# Exploring a minibinder's interface with a CdiI immunity protein

The target is a CdiI immunity protein domain-containing protein from Enterobacterales.

Target sequence: MNKELELDNLIMNYFGRDCGLIDGSDEIRPKIDVYLRQSGKGMQARLLENIRVFLSQGSQLDHAFRTRYGEYFLTELWGTTPEDFLRQVQNAVIR

Starting binder: SPTITRVYIRLMALTARAMVYRIMKVRQSGKSEEDQEKEIEKIEKRTEEKMKKYYKAYERLLAQ

Co-folded model of the target and the binder:
């Protein structure tokens, strides 16, 4: 059974769909910023937990990320990796 | 792979819409026509550079 994740919301609705170009955001950090403006602290806390779990997978991270999100978002196209992307999100949420 | 190609096409569409949005904002800026034209040229060049980078990444994904 797939557990619904807040990370799914971020990736599928902000990176996997054309959910708005409020700030002309077709780049990673501006899209994360749109999410942050539209989300509450509870959602952001769940997002950070989801990221921690993904990052804990070590060598399986790339495969797990690709399996769950590859139909919506391919980090290679965006010039990043799953680890670098997830750390960018962490950094944006924390700061 | 049809999945990789579909995600790539979606990114190209996003990139094109972002360009159109940025051009629209320049035309609504109140700047002179000459300044608007210069800004629009910069937006178009940056978009072209992005699309070239995305295509190269797409090619690498297909080669895997």
């Amino acid at each position: 059974m797939n557990k619904e994740l807040e990370l799914d919301n971020l990736i599928m609705n902000y990176f996997g769909r054309d959910c708005g170009l409020i700030d002309g955001s077709d780049e990673i950090r501006p899209k994360i910023d749109v999410y942050l403006r539209q989300s509450g602290k509870g959602m952001q806390a769940r997002l950070l937990e989801n990221i921690r779990v993904f990052l804990s997978q070590g060598s399986q991270l790339d495969h797990a990320f690709r399996t769950r999100y590859g139909e919506y978002f391919l980090t290679e196209l965006w010039g990043t990796t799953p680890e670098d992307f997830l750390r960018q999100v962490q950094n944006a949420v924390i700061r | 792979s049809p999945t990789i190609t579909r995600v790539y096409i979606r990114l190209m569409a996003l990139t094109a819409r972002a360009m159109v949005y940025r051009i629209m904002k320049v035309r609504q800026s109140g700047k002179s026509e000459e300044d608007q034209e210069k800004e629009i040229e910069k937006i178009e060049k940056r978009t072209e550079e992005k699309m070239k980078k995305y295509y190269k990444a797409y090619e690498r994904l297909l080669a895997q």

None of these binders has been made or assayed, so every structure and binding effect is a computed prediction.

## 1. I4->F, V7->N and K50->N

The first variant makes three replacements. On the binder's first helix, I4 rests against target L74, and V7 against target E71, Y72 and L74. On its second helix, K50 forms salt bridges with target D26 and E27.

Together they are predicted to be very harmful, and the starting design remains the current lead. No reliable bound arrangement emerges. Phenylalanine may be too bulky, asparagine at 7 too polar, and the loss of charge at 50 costly, but these effects cannot be separated.

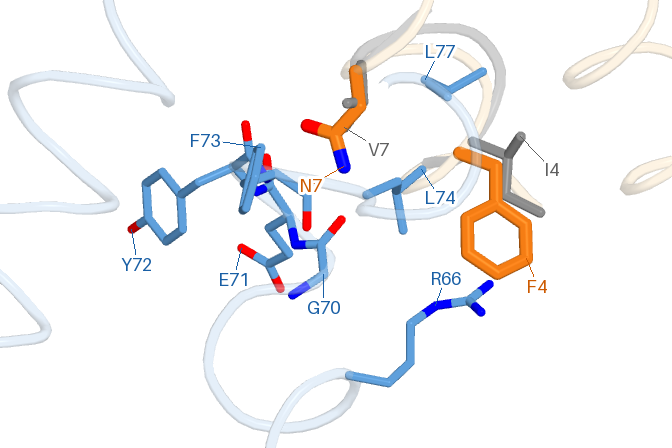
V7->N and I4->F overlaid on the earlier design's pose near target E71, Y72 and L74, with old side chains gray, new ones orange and target residues blue. The close-ups each come from a single predicted structure, whose polar contacts are dashed; the discussion ignores those that don't recur across predictions.

## 2. K53->R

Binder K53, on the second helix, has no lasting contact with the target. Replacing it with arginine is predicted to boost binding, and this variant becomes the current lead.

R53 keeps the positive charge and finds no steady partner either, while binder V7 loses touch with target E71. The contacts do not explain the gain.

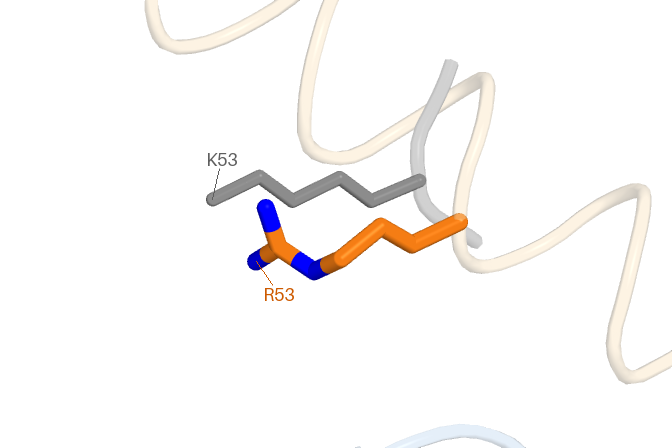
K53->R, with no target residue near enough to be drawn.

## 3. T3->I

Near the start of the first helix, binder T3 lies against target E71. Isoleucine, also branched but without the hydroxyl, is predicted to be harmful in this design and is not kept.

I3 still meets target E71, and the differences appear farther along the helix. Binder L11 and T15 lose their contact and hydrogen bond, respectively, with target D26, and binder L14 loses a backbone hydrogen bond to target S25. Instead, binder L14 and A18 settle against D26, with L14 also reaching target W78. The lost hydrogen bonds may matter more than anything at position 3.

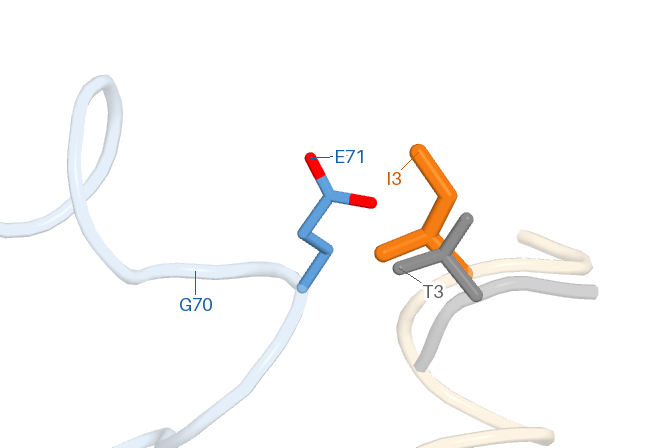
T3->I beside target G70 and E71.

## 4. L61->F

Binder L61, late in the second helix, nestles among target L74, E76 and L77. Phenylalanine here is predicted to diminish binding sharply, so leucine stays.

The variant cannot be placed on the target with any certainty. Both side chains are hydrophobic, which suggests a problem of shape: a broad, rigid ring may not fit where leucine does.

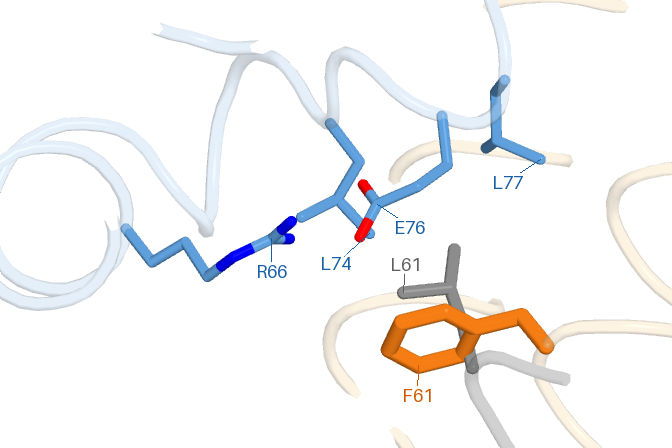
L61->F with target R66, L74, E76 and L77.

## 5. R22->K

In the current lead, R22 on the first helix forms salt bridges with target D23 and E27. Lysine preserves the charge, but the replacement is predicted to be harmful and is dropped.

K22 pairs with target D26 instead. As in variant 3, the hydrogen bonds from binder L14 to target S25 and from binder T15 to target D26 disappear, while L14 gains contact with target D26 and W78. Arginine's longer reach may support a better arrangement along this acidic loop.

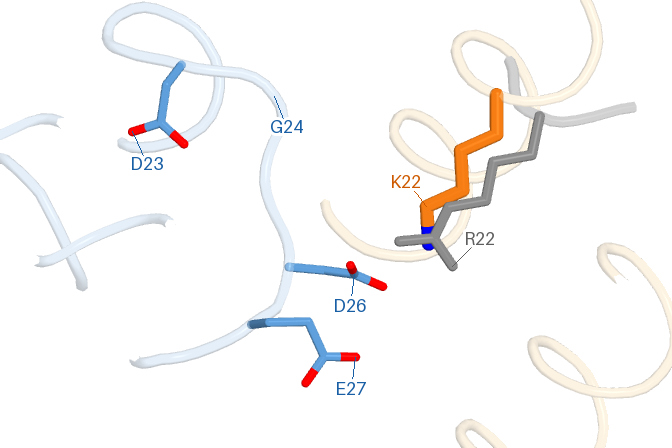
R22->K near target D23, D26 and E27.

## 6. Y54->K

Binder Y54, on the second helix, hydrogen-bonds to target D26. A lysine in its place is predicted to be helpful, and it joins R53 in the current lead.

K54 only grazes target D26 and L77, and binder R22 loses its salt bridge to target E27, so no new bond accounts for the improvement. A plausible reason is that positive charge suits the neighborhood of the acidic loop even without a fixed partner.

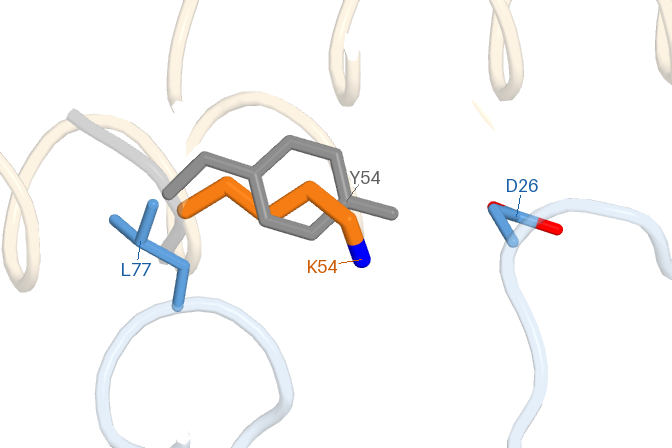
Y54->K beside target D26 and L77.

## 7. Y8->E, Y21->L and K54->L

On the binder's first helix, Y8 leans on target L77 and Y21 on target I22 and D23. On the second, K54 lightly brushes target D26 and L77. This combination is predicted to diminish binding greatly, and the current lead is unchanged.

There is no dependable bound structure to inspect. Glutamate puts a charge where a ring covered a leucine, and together with the loss of lysine it makes the binder more negative against an acidic surface. Either could hurt, as could the smaller side chain at 21.

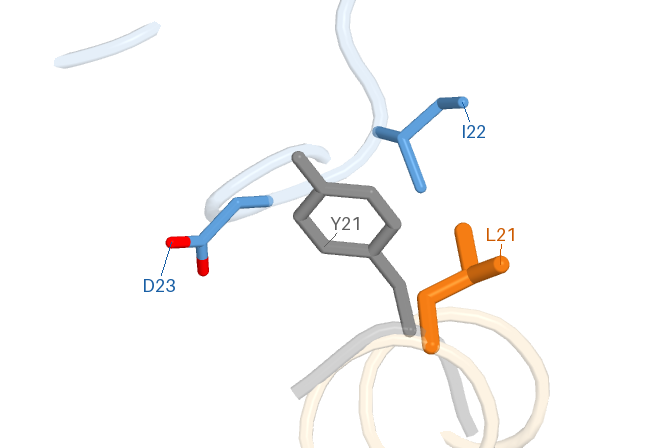
Y21->L overlaid on the earlier design's pose, next to target I22 and D23.

## 8. V7->A

Binder V7 sits against target Y72 and L74 in the current lead. Trimming it to alanine is predicted to be harmful, so valine is retained.

A7 makes only glancing contact with target L74 and L77. Other contacts go too: binder T3 with target E71, binder L61 with target L74, and the salt bridge from binder R46 to target E27. Binder R10 also comes near the like-charged target K31, and a new salt bridge from binder K54 to target D26 does not compensate. Valine's bulk probably helps seat this end of the binder.

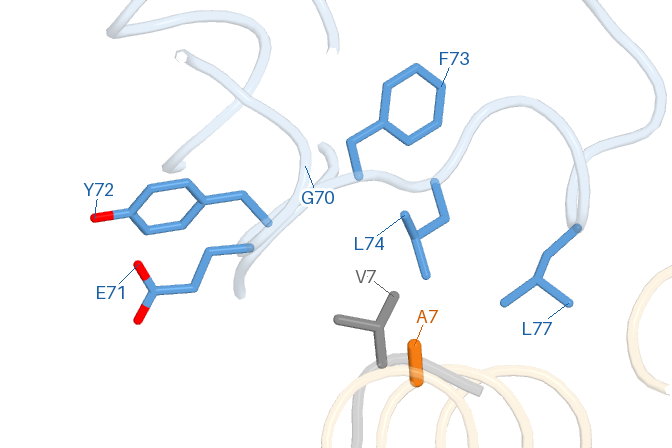
V7->A among target E71, Y72, L74 and L77.

## 9. T3->I

Isoleucine is tried at binder position 3 again, now in a design carrying K54. The threonine it replaces still touches target E71. This time the replacement is predicted to be harmless, with no real gain, and the current lead keeps T3.

I3 holds the same contact, and the rearrangement seen in variant 3 is absent. The effect of a replacement appears to depend on the sequence around it.

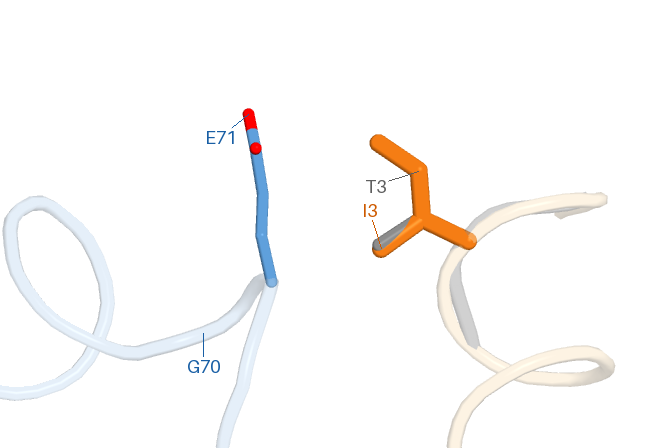
T3->I next to target G70 and E71.

## 10. R17->A

Binder R17, on the first helix, makes a salt bridge with target D18 and a hydrogen bond to the backbone of target L21. Cutting it back to alanine is predicted to leave binding about the same, and the current lead stands.

A17 has no stable contact with the target. The arginine's bonds seem to contribute little overall, perhaps because they only just repay the cost of ordering a flexible side chain and displacing its water.

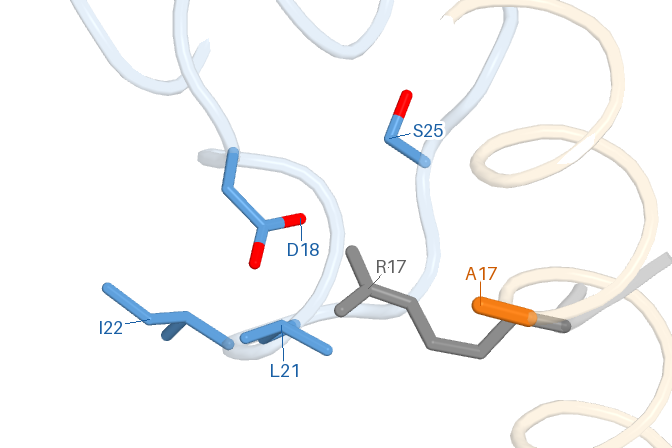
R17->A near target D18 and L21.

## 11. T15->R

Midway along the first helix, binder T15 touches target D26 and hydrogen-bonds to it. Arginine is predicted to be very harmful here and is not carried forward.

R15 does contact D26 and even forms a salt bridge with it, so the contacts alone do not explain the loss. A long side chain may be hard to accommodate where threonine already reaches the target, however well the charges match.

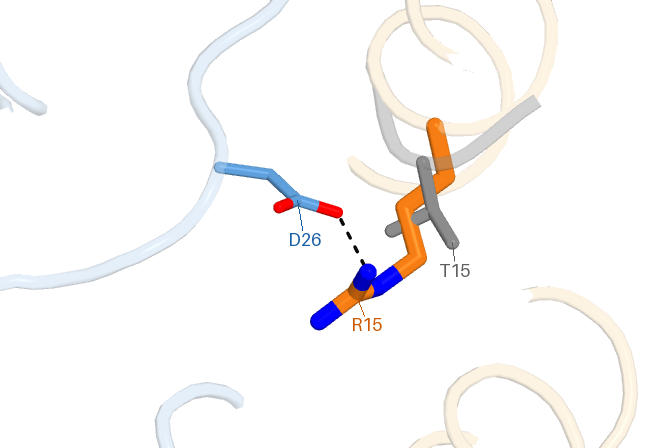
T15->R beside target D26.

## 12. T3->I, Y8->F and K54->R

Before these replacements, binder T3 touches target E71, binder Y8 covers target L77, and binder K54 skims target D26 and L77. The trio is predicted to boost binding, and all three enter the current lead.

I3 and F8 keep their predecessors' partners. R54 forms a salt bridge with target D26 and a hydrogen bond to its backbone, and binder K50 now lies against D26 too. Salt bridges from binder R22 to target D23 and from binder R46 to target E27 are lost. Arginine's broad charged tip can engage side chain and backbone together, which may help, although this variant alone cannot assign the credit.

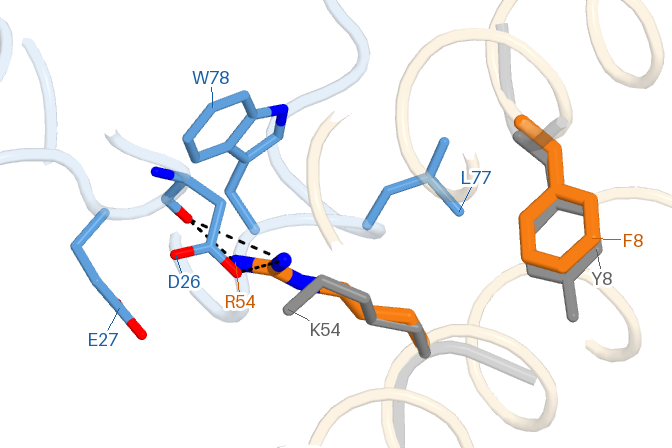
K54->R and Y8->F with target D26, E27, L77 and W78.

## 13. K50->I, L61->G and Q64->M

Binder K50 pairs with the charges of target D26 and E27, binder L61 fits against target L74, E76 and L77, and the binder's terminal Q64 just reaches target R66. Replacing all three is predicted to diminish binding severely, and none is kept.

I50 still touches D26 but cannot form salt bridges, while G61 and M64 have no steady partners. The binder shifts: its I4 and V7 move onto target L77, and its L14 leaves target S25 and D26. The likely cause is the loss of charge pairing and hydrophobic contact together, and glycine may also weaken the helix.

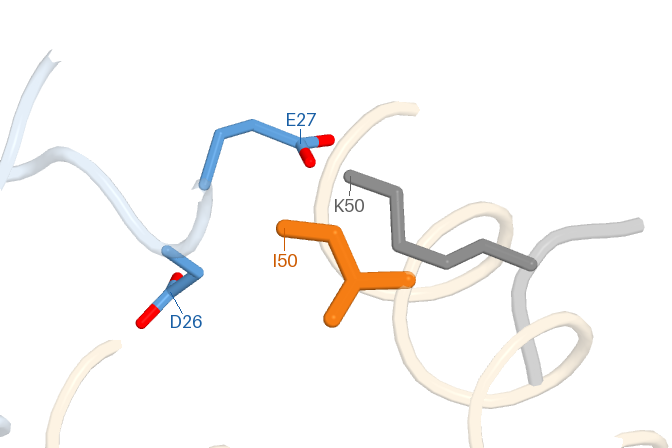
K50->I near target D26 and E27.

## 14. R10->N, T15->R and A18->T

All three positions are on the binder's first helix. R10 has only faint contact with target G16, E71 and Y72, T15 now merely brushes target D26, and A18 sits against D26. The set is predicted to be highly harmful, leaving the current lead in place.

N10 has no steady contact, and T18 touches target G24 and D26. R15 forms salt bridges with target D26 and E27 and bonds to the D26 backbone, while binder R54 loses its own bond to that backbone and binder K50 no longer lies against D26. R15 may be displacing better-placed neighbors. That would fit variant 11, though the other replacements could contribute.

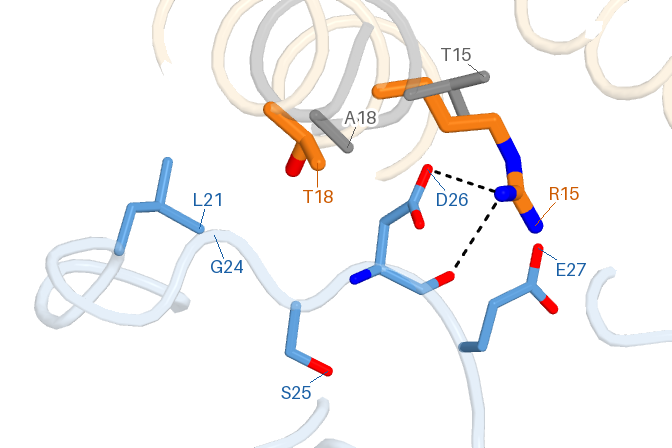
A18->T and T15->R along target G24, S25, D26 and E27.

## 15. R54->K

This variant returns binder position 54 to lysine while keeping I3 and F8. The outgoing arginine holds target D26 through a salt bridge and a backbone hydrogen bond. The reversal is predicted to diminish binding, so R54 stays.

K54 makes only slight contact with target L77, and binder K50 stops resting against target D26. New contacts from binder Y21 and R22 to target D23 do not make up the difference. With this position isolated, arginine looks like a real contributor to the gain in variant 12, probably through its hold on D26.

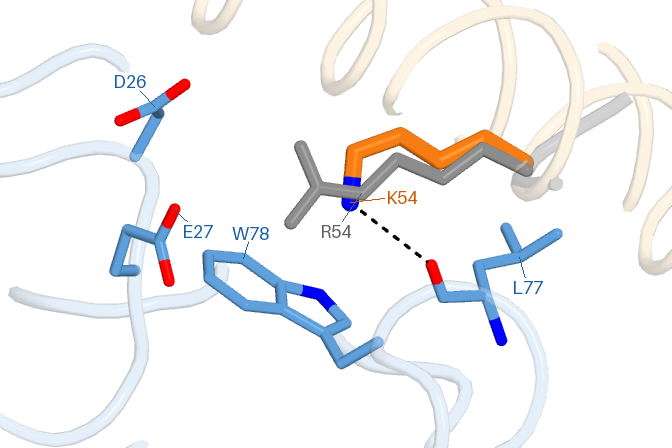
R54->K with target D26, E27, L77 and W78.

## 16. R10->Q, L14->Y and K50->R

Binder R10 lies at the fringe of target G16, E71 and Y72. Binder L14 tucks against target G24, S25, D26 and W78, and binder K50 forms salt bridges with target D26 and E27. These replacements are predicted to be harmful as a group and are not adopted.

Q10 has no lasting partner, and R50 keeps the salt bridges. Y14 hydrogen-bonds to target K31 and the backbones of target C19 and S25, but no longer touches W78. Polar bonds may be a poor trade for that hydrophobic contact, though tyrosine's effect is not isolated.

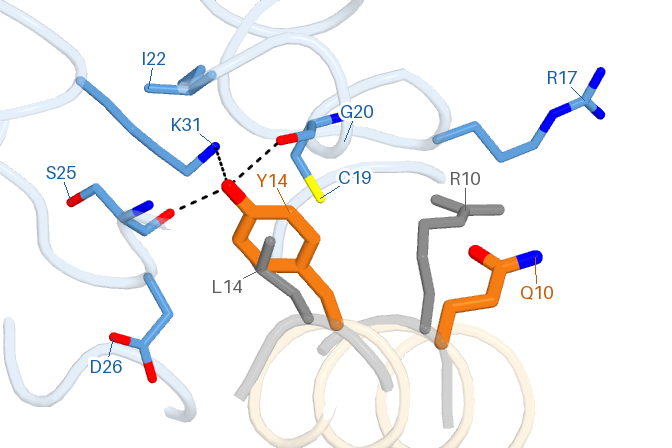
L14->Y and R10->Q near target C19, G20, S25, D26 and K31.

## The final design and what the target favors

The best design is variant 12, carrying T3->I, Y8->F, K53->R and Y54->R relative to the start. It is predicted to bind far better than the starting design, and its interface is modelled with confidence.

Final binder: SPIITRVFIRLMALTARAMVYRIMKVRQSGKSEEDQEKEIEKIEKRTEEKMKRRYKAYERLLAQ

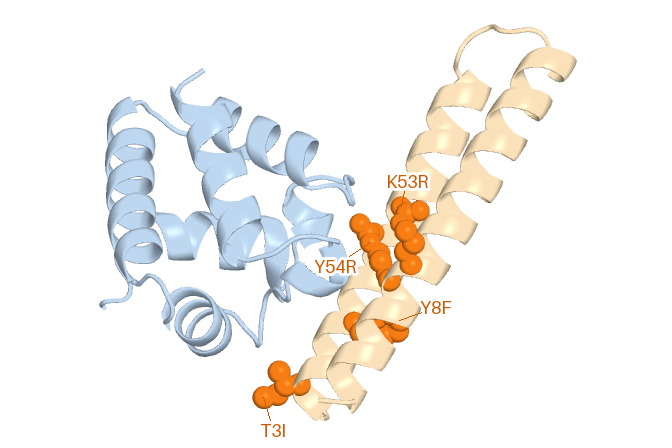
The whole final complex, with the target pale blue, the binder pale orange and side chains that differ from the start as orange spheres.

The predictions favor a well-fitted hydrophobic face over target Y72, L74, L77 and W78, supplied by binder I4, V7, F8, L11, L14, A57 and L61. Size matters in both directions: valine is preferred to alanine at 7, and leucine is strongly preferred to phenylalanine at 61. At 8, either tyrosine or phenylalanine covers target L77.

They also favor positive charge in particular places around target D26 and E27. Arginine is preferred to lysine at binder positions 22 and 54, and binder K50 pairs with both acids, although it is never varied alone. Binder R53 is favored for reasons the contacts do not reveal. Binder R17 appears dispensable, and I3 shows no benefit by itself.

On these predictions, the things to avoid are arginine at binder position 15, where the smaller threonine fares much better, and combinations that disrupt the hydrophobic face while removing positive charge. Extra salt bridges and hydrogen bonds do not by themselves improve predicted binding, so new ones should leave the existing fit around target D26 intact.